User: The target is a bacterial toxin with this sequence: MPLFTLTKRALEDLREIGRYTQGRWGREQRRTYLVQLDRCFRALAENPNQGERLDRVRPGYRKYPTGRHVIYYRTQSPGMIEIVRVLHERMDIETHL

The starting binder is this nanobody: QWQLVESGGGLVQAGGSLRLSCTASGRSIEDYIMGWYRQTAGNEREWVAFITLGGMTAYADSVKGRFTISRDNAKNTVYLQMNSLKPEDTAVYYCARLGFGDDSDDDRDYWGQGTPVTVSS

Computed backbone of the complex, before any changes:
Amino acid sequence: MPLFTLTKRALEDLREIGRYTQGRWGREQRRTYLVQLDRCFRALAENPNQGERLDRVRPGYRKYPTGRHVIYYRTQSPGMIEIVRVLHERMDIETHL
Amino acid sequence: QWQLVESGGGLVQAGGSLRLSCTASGRSIEDYIMGWYRQTAGNEREWVAFITLGGMTAYADSVKGRFTISRDNAKNTVYLQMNSLKPEDTAVYYCARLGFGDDSDDDRDYWGQGTPVTVSS
Repeated sequence: MPLFTLTKRALEDLREIGRYTQGRWGREQRRTYLVQLDRCFRALAENPNQGERLDRVRPGYRKYPTGRHVIYYRTQSPGMIEIVRVLHERMDIETHL
Repeated sequence: QWQLVESGGGLVQAGGSLRLSCTASGRSIEDYIMGWYRQTAGNEREWVAFITLGGMTAYADSVKGRFTISRDNAKNTVYLQMNSLKPEDTAVYYCARLGFGDDSDDDRDYWGQGTPVTVSS
């Protein structure tokens, strides 16, 4: 079984990040940044407790900042996480999560 | 020019398996999110699975645990392994290269011609 998966919304978040990065800094930076996000997702799957708990806002969710974004994820089962959203650090979590 | 060609479709009994392939020519897929969609007659295309540049995957609820998307950038190919097939999985399956913006043809989505899959009961 995979150790991690993305929601459809998180995949759409990655597409929007790619569009912004490519438009601003070109295709190589888009590739570099998206690959770095994928590496972070794998690291979170290996140690899910690194992220800050969001129990007061979204029970069972955690957040982990990386680059200019914050990864929101949850544990689906022992040893498996789901990446729920990848939002810019200035976005209001209560309106976007 | 740039083309996506699907293969591996066919007729299979319920409970069976198929592996779809999608090979790109002309341009590399390594920098793009790739996906599979499916379409039944009279309906809009429905998302099935995505795979990112780094190999992260996403699946529609209807196929989670049964379907697996993978990529082999060296072969310029994306795969969809379909297990425990149901009659409801009967559709034409399309491969897609997902774009990232609107500034050129490279930034829009591209689609294959489709490969039909029929699952009999």

Where does it sit on the toxin?

Advisor: Every structure and binding outcome here is computed, not measured. The site is mostly helical, with toxin Leu11 and Leu34 among charged residues such as Arg15, Arg19, Arg30, Arg31 and Asp38, beside a strand carrying Phe4 and Leu6. The nanobody meets it with all three binding loops, CDR1 to CDR3, and some framework. Numbering is sequential along each chain, not by an antibody scheme.

User: What happens if the nanobody takes glycine 54 to arginine and glycine 99 to asparagine?

Advisor: This mutant ranks far lower than the start. Originally, the Gly54 backbone in CDR2 hydrogen-bonds to toxin Asp38 and Arg42, and the Gly99 backbone in CDR3 to toxin Arg15. The mutant cannot be placed reliably. Either new side chain might crowd these close approaches, but their effects cannot be separated.

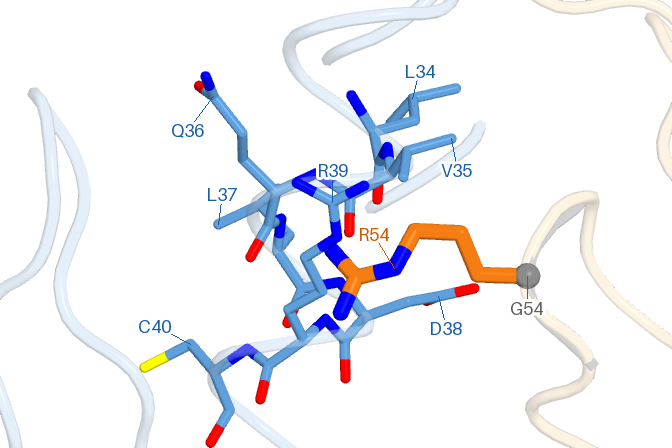
Glycine 54 to arginine is laid onto the starting pose near toxin Leu34, Val35 and Asp38, with the old residue gray, the new one orange and the toxin's residues blue. In every panel, a dashed line is a polar contact in that particular model; some don't hold up in repeat predictions, and the text doesn't count them.

User: And glutamate 30 to arginine with glycine 54 to arginine?

Advisor: The pair is predicted to weaken binding greatly. Glu30 in CDR1 only grazes toxin Arg31, and the mutant has no dependable pose. The shared Arg54 is a suspect, although a positive charge beside toxin Arg31 could also hurt.

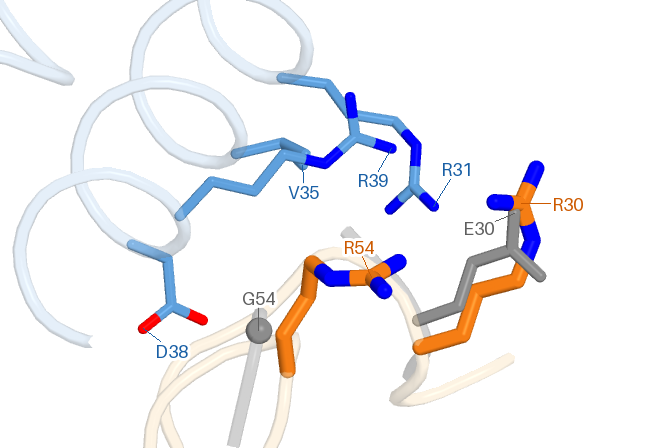
Glutamate 30 to arginine and glycine 54 to arginine appear with toxin Arg31, Val35, Asp38 and Arg39.

User: What about isoleucine 33 to arginine?

Advisor: It is expected to reduce affinity sharply. Ile33 in CDR1 rests against toxin Leu11, and with arginine no clear binding arrangement emerges. A long, charged side chain probably suits that hydrophobic contact poorly.

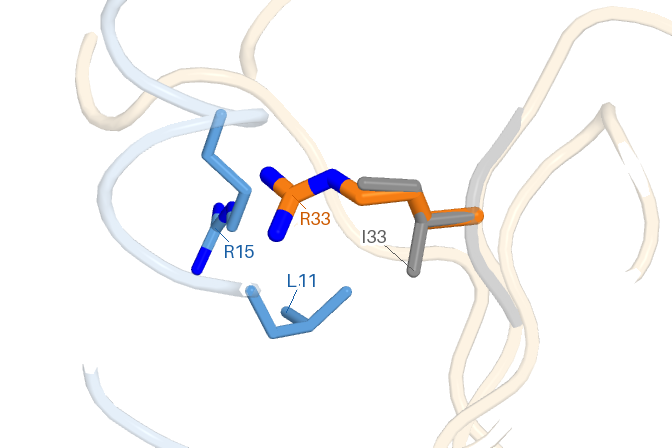
Isoleucine 33 to arginine is overlaid on the starting pose beside toxin Leu11 and Arg15.

User: How does leucine 53 to tyrosine fare?

Advisor: It is predicted to be very harmful. Leu53 in CDR2 lies against toxin Arg31 and Leu34. A rigid aromatic ring may not fit there, though the mutant's placement is too uncertain to confirm that.

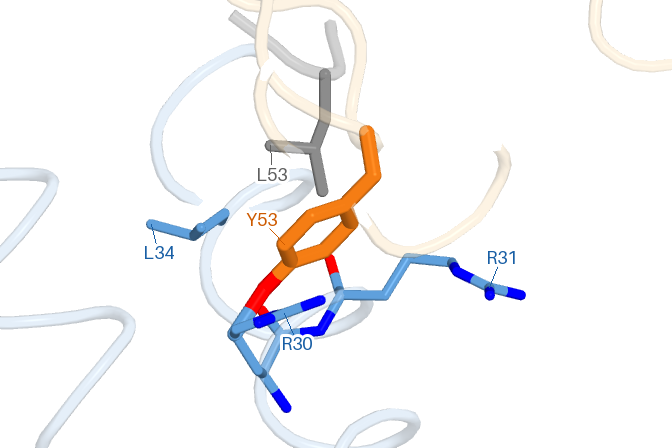
Leucine 53 to tyrosine is shown with toxin Arg30, Arg31 and Leu34.

User: And methionine 56 to tyrosine?

Advisor: This mutant is expected to be a much weaker binder. Met56 in CDR2 nestles among toxin Phe4, Leu6, Asp38 and Phe41, whereas tyrosine yields no trustworthy pose. Flexible methionine presumably follows this largely hydrophobic pocket in a way the ring cannot.

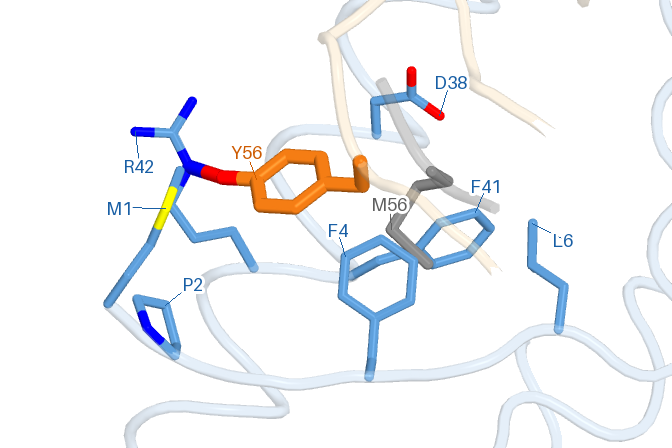
Methionine 56 to tyrosine appears among toxin Phe4, Leu6, Asp38 and Phe41.

User: What about phenylalanine 100 to tryptophan with aspartate 106 to tyrosine?

Advisor: Together they are predicted to strengthen binding, and this mutant becomes the current lead. In CDR3, Trp100 keeps phenylalanine's contacts with toxin Arg15, Gly18, Arg30 and Leu34, but loses the packing and backbone hydrogen bond with Arg19. Tyr106 still touches toxin Arg27, trading a salt bridge there for a hydrogen bond to toxin Arg30. Nanobody Leu53 loses its contacts. The larger ring or the new bond may outweigh these losses, but neither substitution can take sole credit.

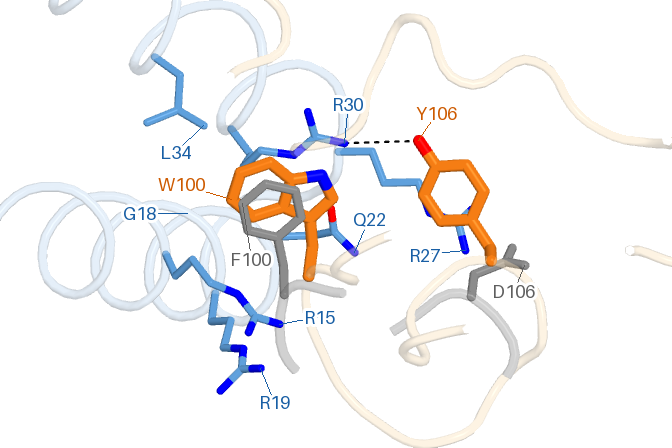
Phenylalanine 100 to tryptophan and aspartate 106 to tyrosine are shown with toxin Arg15, Gly18, Arg27, Arg30 and Leu34.

User: On that lead, what does phenylalanine 50 to serine do?

Advisor: It is expected to enhance affinity, so Ser50 joins Trp100 and Tyr106 in the current lead. Both old and new CDR2 residues touch toxin Leu11, and nanobody framework residue Trp47 now reaches it too. The smaller side chain may let its neighbour settle closer.

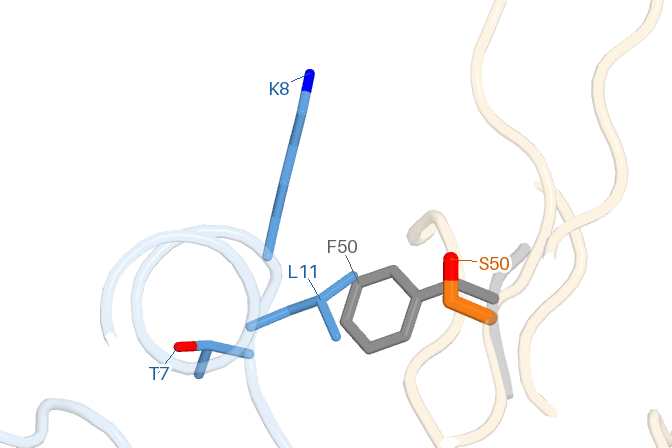
Phenylalanine 50 to serine appears beside toxin Thr7, Lys8 and Leu11.

User: And glycine 99 to arginine?

Advisor: That ranks far lower than the current lead. There, Gly99 just brushes toxin Arg15 and Arg19, while the mutant finds no convincing pose. Crowding or a distorted loop could be responsible, perhaps worsened by charge repulsion.

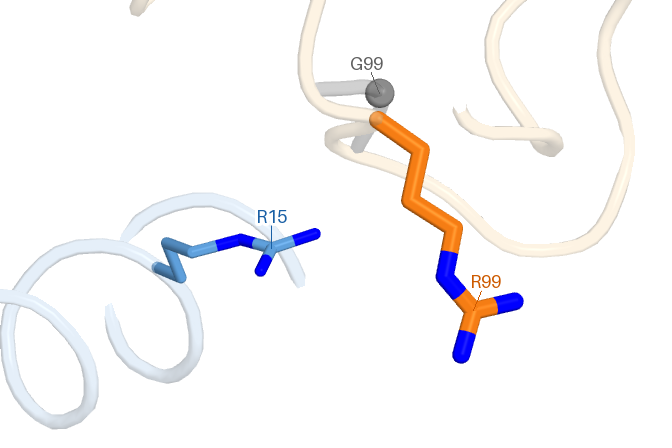
Glycine 99 to arginine is drawn with toxin Arg15.

User: What about tryptophan 100 to valine?

Advisor: Binding is predicted to weaken markedly. Val100 keeps contact with toxin Arg30 and gains packing and a backbone hydrogen bond with Arg19, but gives up toxin Arg15, Gly18 and Leu34. Valine seems too small to span the surface that either aromatic ring covers.

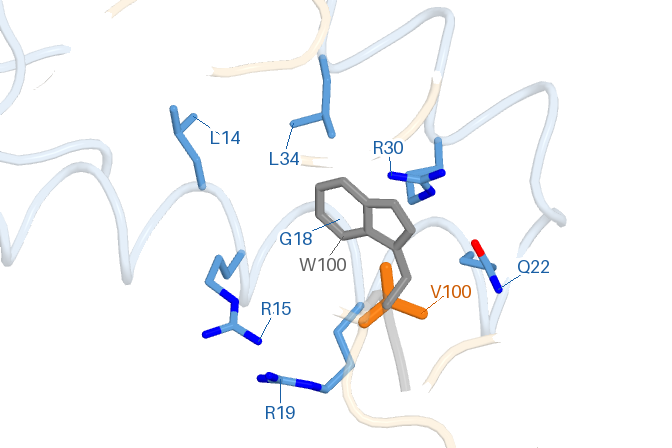
Tryptophan 100 to valine is shown with toxin Arg15, Gly18, Arg19, Arg30 and Leu34.

User: How does glycine 99 to aspartate do?

Advisor: It is predicted to be very harmful. In place of glycine's light contacts, Asp99 forms a salt bridge with toxin Arg30. Nanobody Trp100 gains contact with toxin Arg19, but nanobody Asp107 loses its hydrogen bond to toxin Gln22. Accommodating a side chain may cost the loop more than the charge pair returns.

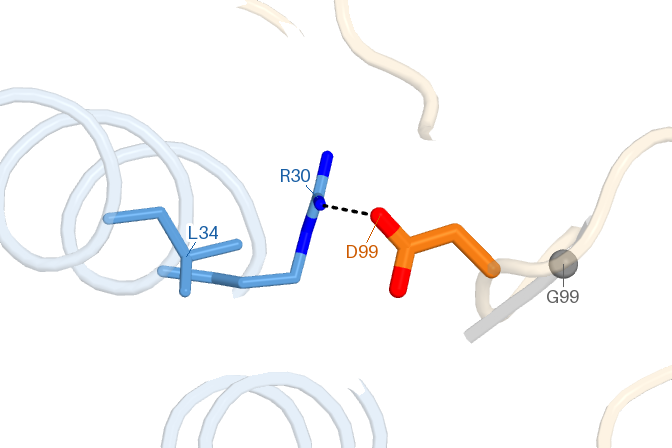
Glycine 99 to aspartate appears with toxin Arg30 and Leu34.

User: And threonine 57 to isoleucine?

Advisor: The substitution is predicted to be harmless, ranking about the same, and the current lead keeps threonine. Either CDR2 residue makes a backbone-to-backbone hydrogen bond with toxin Leu6, which probably explains why this side-chain swap matters little.

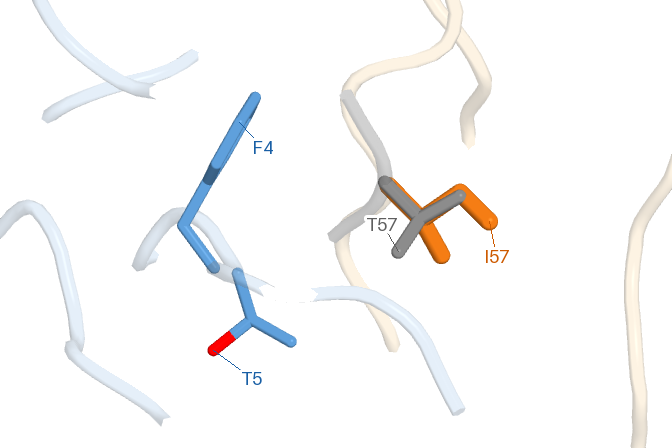
Threonine 57 to isoleucine is drawn beside toxin Phe4 and Thr5.

User: What does aspartate 109 to tryptophan do?

Advisor: It is expected to reduce affinity substantially. Asp109 in CDR3 forms a salt bridge with toxin Arg15, while tryptophan merely leans on that arginine. Packing apparently cannot replace the complementary charge.

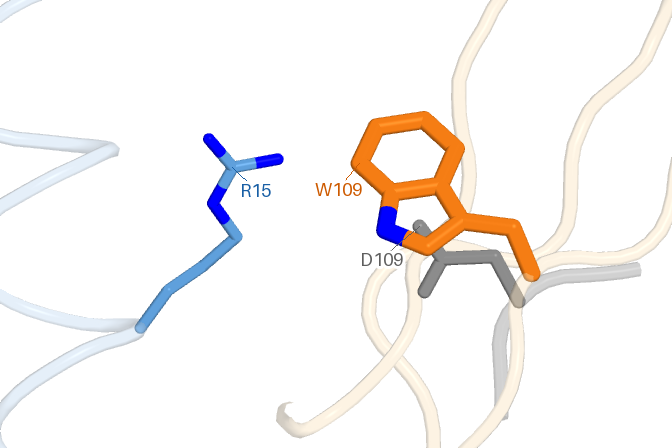
Aspartate 109 to tryptophan is shown with toxin Arg15.

User: What about leucine 53 to lysine with alanine 58 to tyrosine?

Advisor: The double mutant ranks far lower. In the current lead, Leu53 is back against toxin Leu34 and Ala58 touches toxin Leu6, but the mutant has no reliable placement. Lysine puts charge at a hydrophobic contact and tyrosine adds bulk beside the strand, so either could be responsible.

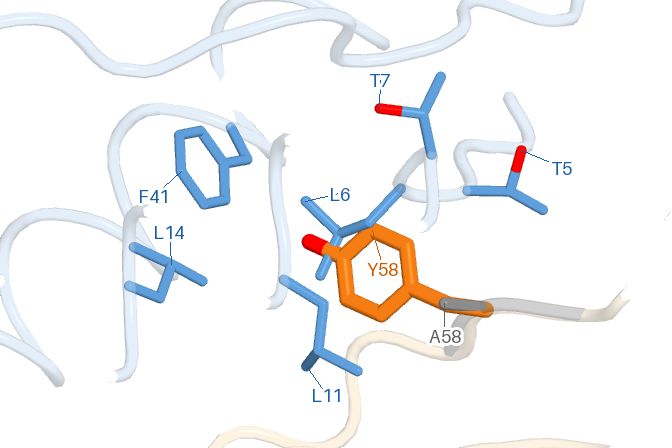
Alanine 58 to tyrosine is laid onto the current lead's pose near toxin Leu6, Leu11, Leu14 and Phe41.

User: And aspartate 107 to leucine?

Advisor: A much weaker binder is expected. Asp107 in CDR3 hydrogen-bonds to toxin Gln22, whereas leucine makes no lasting contact with the toxin. Its nonpolar side chain cannot form that bond, which plausibly contributes.

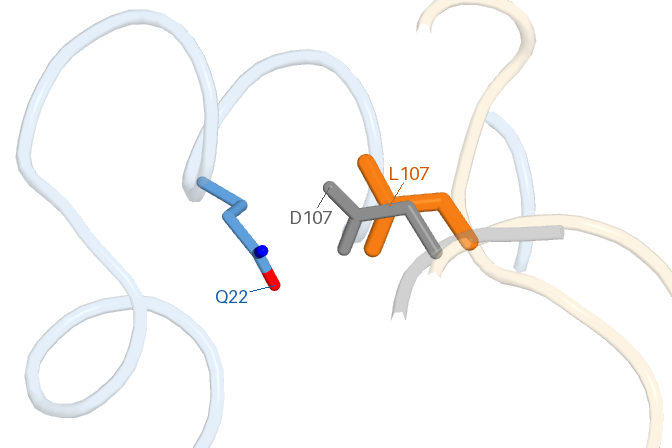
Aspartate 107 to leucine appears with toxin Gln22.

User: How about glycine 99 to isoleucine?

Advisor: It is predicted to weaken binding severely. Glycine's glancing contacts with toxin Arg15 and Arg19 give way to an unresolved pose. Since isoleucine is uncharged, bulk or backbone geometry looks like the common problem here.

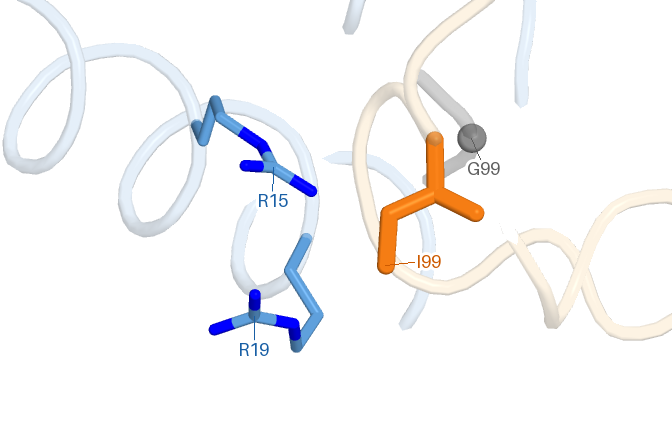
Glycine 99 to isoleucine is drawn with toxin Arg15 and Arg19.

User: And serine 50 to aspartate with glycine 99 to asparagine?

Advisor: This pair is predicted to be highly harmful. Ser50 touches toxin Leu11 and Gly99 skims toxin Arg15 and Arg19, but the mutant's contacts cannot be assigned. Losing glycine might suffice, and a charge beside toxin Leu11 might add to the cost.

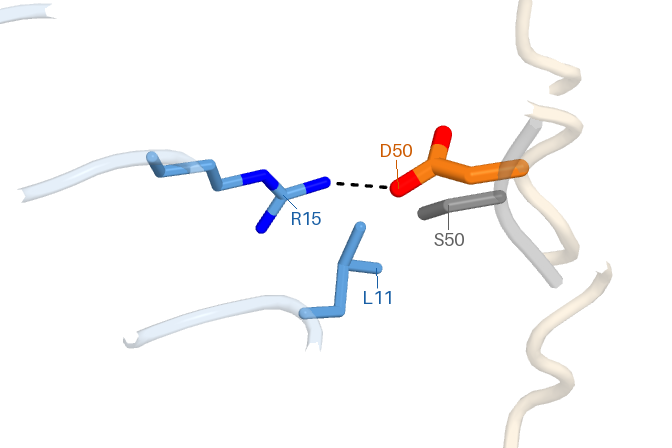
Serine 50 to aspartate is shown near toxin Leu11 and Arg15.

User: What happens with glycine 99 to glutamate?

Advisor: The mutant ranks far lower. Like aspartate, Glu99 gains a salt bridge to toxin Arg30 while nanobody Asp107 loses its bond to toxin Gln22. Nanobody Trp100 also leaves toxin Gly18, again suggesting that a side chain at 99 disturbs the surrounding loop.

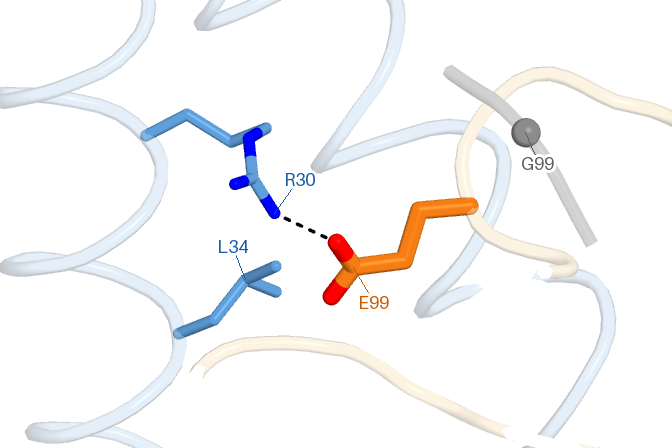
Glycine 99 to glutamate appears with toxin Arg30 and Leu34.

User: And glycine 54 to valine?

Advisor: It is predicted to be helpful, and Val54 enters the current lead. Gly54 by now only grazes toxin Asp38, whereas valine sits against toxin Leu34. The nanobody's Glu30 backbone gains a hydrogen bond to toxin Arg31, and its Ile33 and Met56 reach toxin Arg15 and Leu14, respectively. Its Trp47 loses toxin Leu11, and its Trp100 loses toxin Leu34. A compact hydrophobic group probably suits a space where arginine may be too long or too polar.

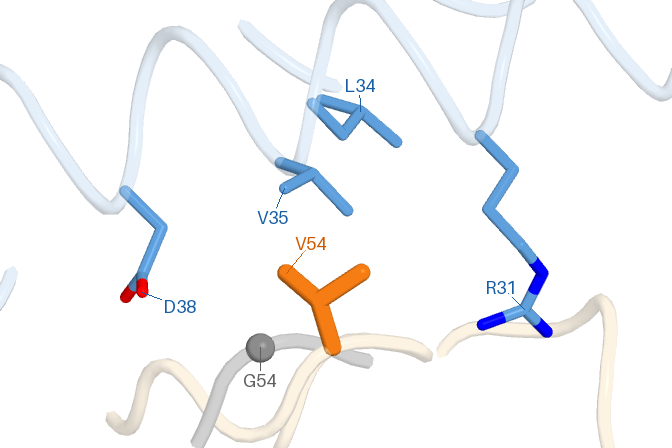
Glycine 54 to valine is shown with toxin Arg31, Leu34, Val35 and Asp38.

User: Which design is best overall?

Advisor: The one combining Ser50, Val54, Trp100 and Tyr106 ranks far higher than the start, with a confidently predicted interface. Its sequence is: QWQLVESGGGLVQAGGSLRLSCTASGRSIEDYIMGWYRQTAGNEREWVASITLVGMTAYADSVKGRFTISRDNAKNTVYLQMNSLKPEDTAVYYCARLGWGDDSDYDRDYWGQGTPVTVSS

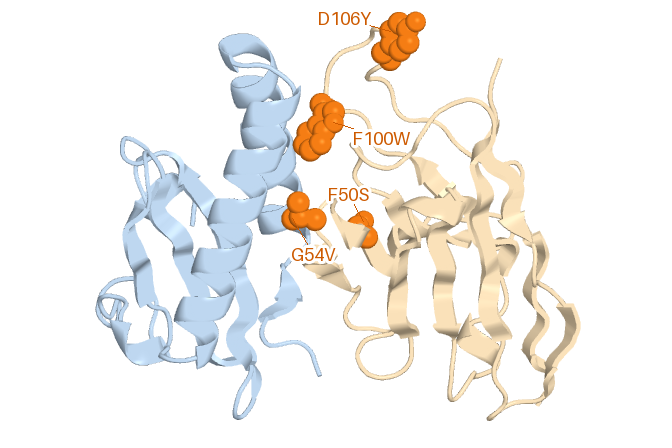
The whole complex shows the toxin in pale blue and the nanobody in pale orange, with side chains that differ from the start as orange spheres.

User: What does this toxin want from a binder?

Advisor: The predictions favor closely fitted hydrophobic side chains on its nonpolar patches: nanobody Ile33 on toxin Leu11, Leu53 and Val54 on toxin Leu34, and flexible Met56 among toxin Phe4, Leu6 and Phe41. Small Ser50 is preferred to phenylalanine. Nanobody Ala58 touches toxin Leu6, while position 57 bonds to it through the backbone and accepts threonine or isoleucine.

In CDR3, they favor glycine at 99, a large aromatic at 100, and Asp109 opposite toxin Arg15. Tyr106 is supported only together with Trp100. Asp107 is preferred to leucine, although neither 106 nor 107 shows a steady contact in the final complex. Nanobody Asp31 and Lys64 supply salt bridges to toxin Arg31 and Glu82, but no mutant tests them.

The predictions argue against arginine at 33, tyrosine at 53 or 56, valine at 100, and hydrophobic replacements for Asp107 or Asp109, with less direct evidence against arginine at 54. Every replacement tried for Gly99 is disfavored, even those that add a salt bridge.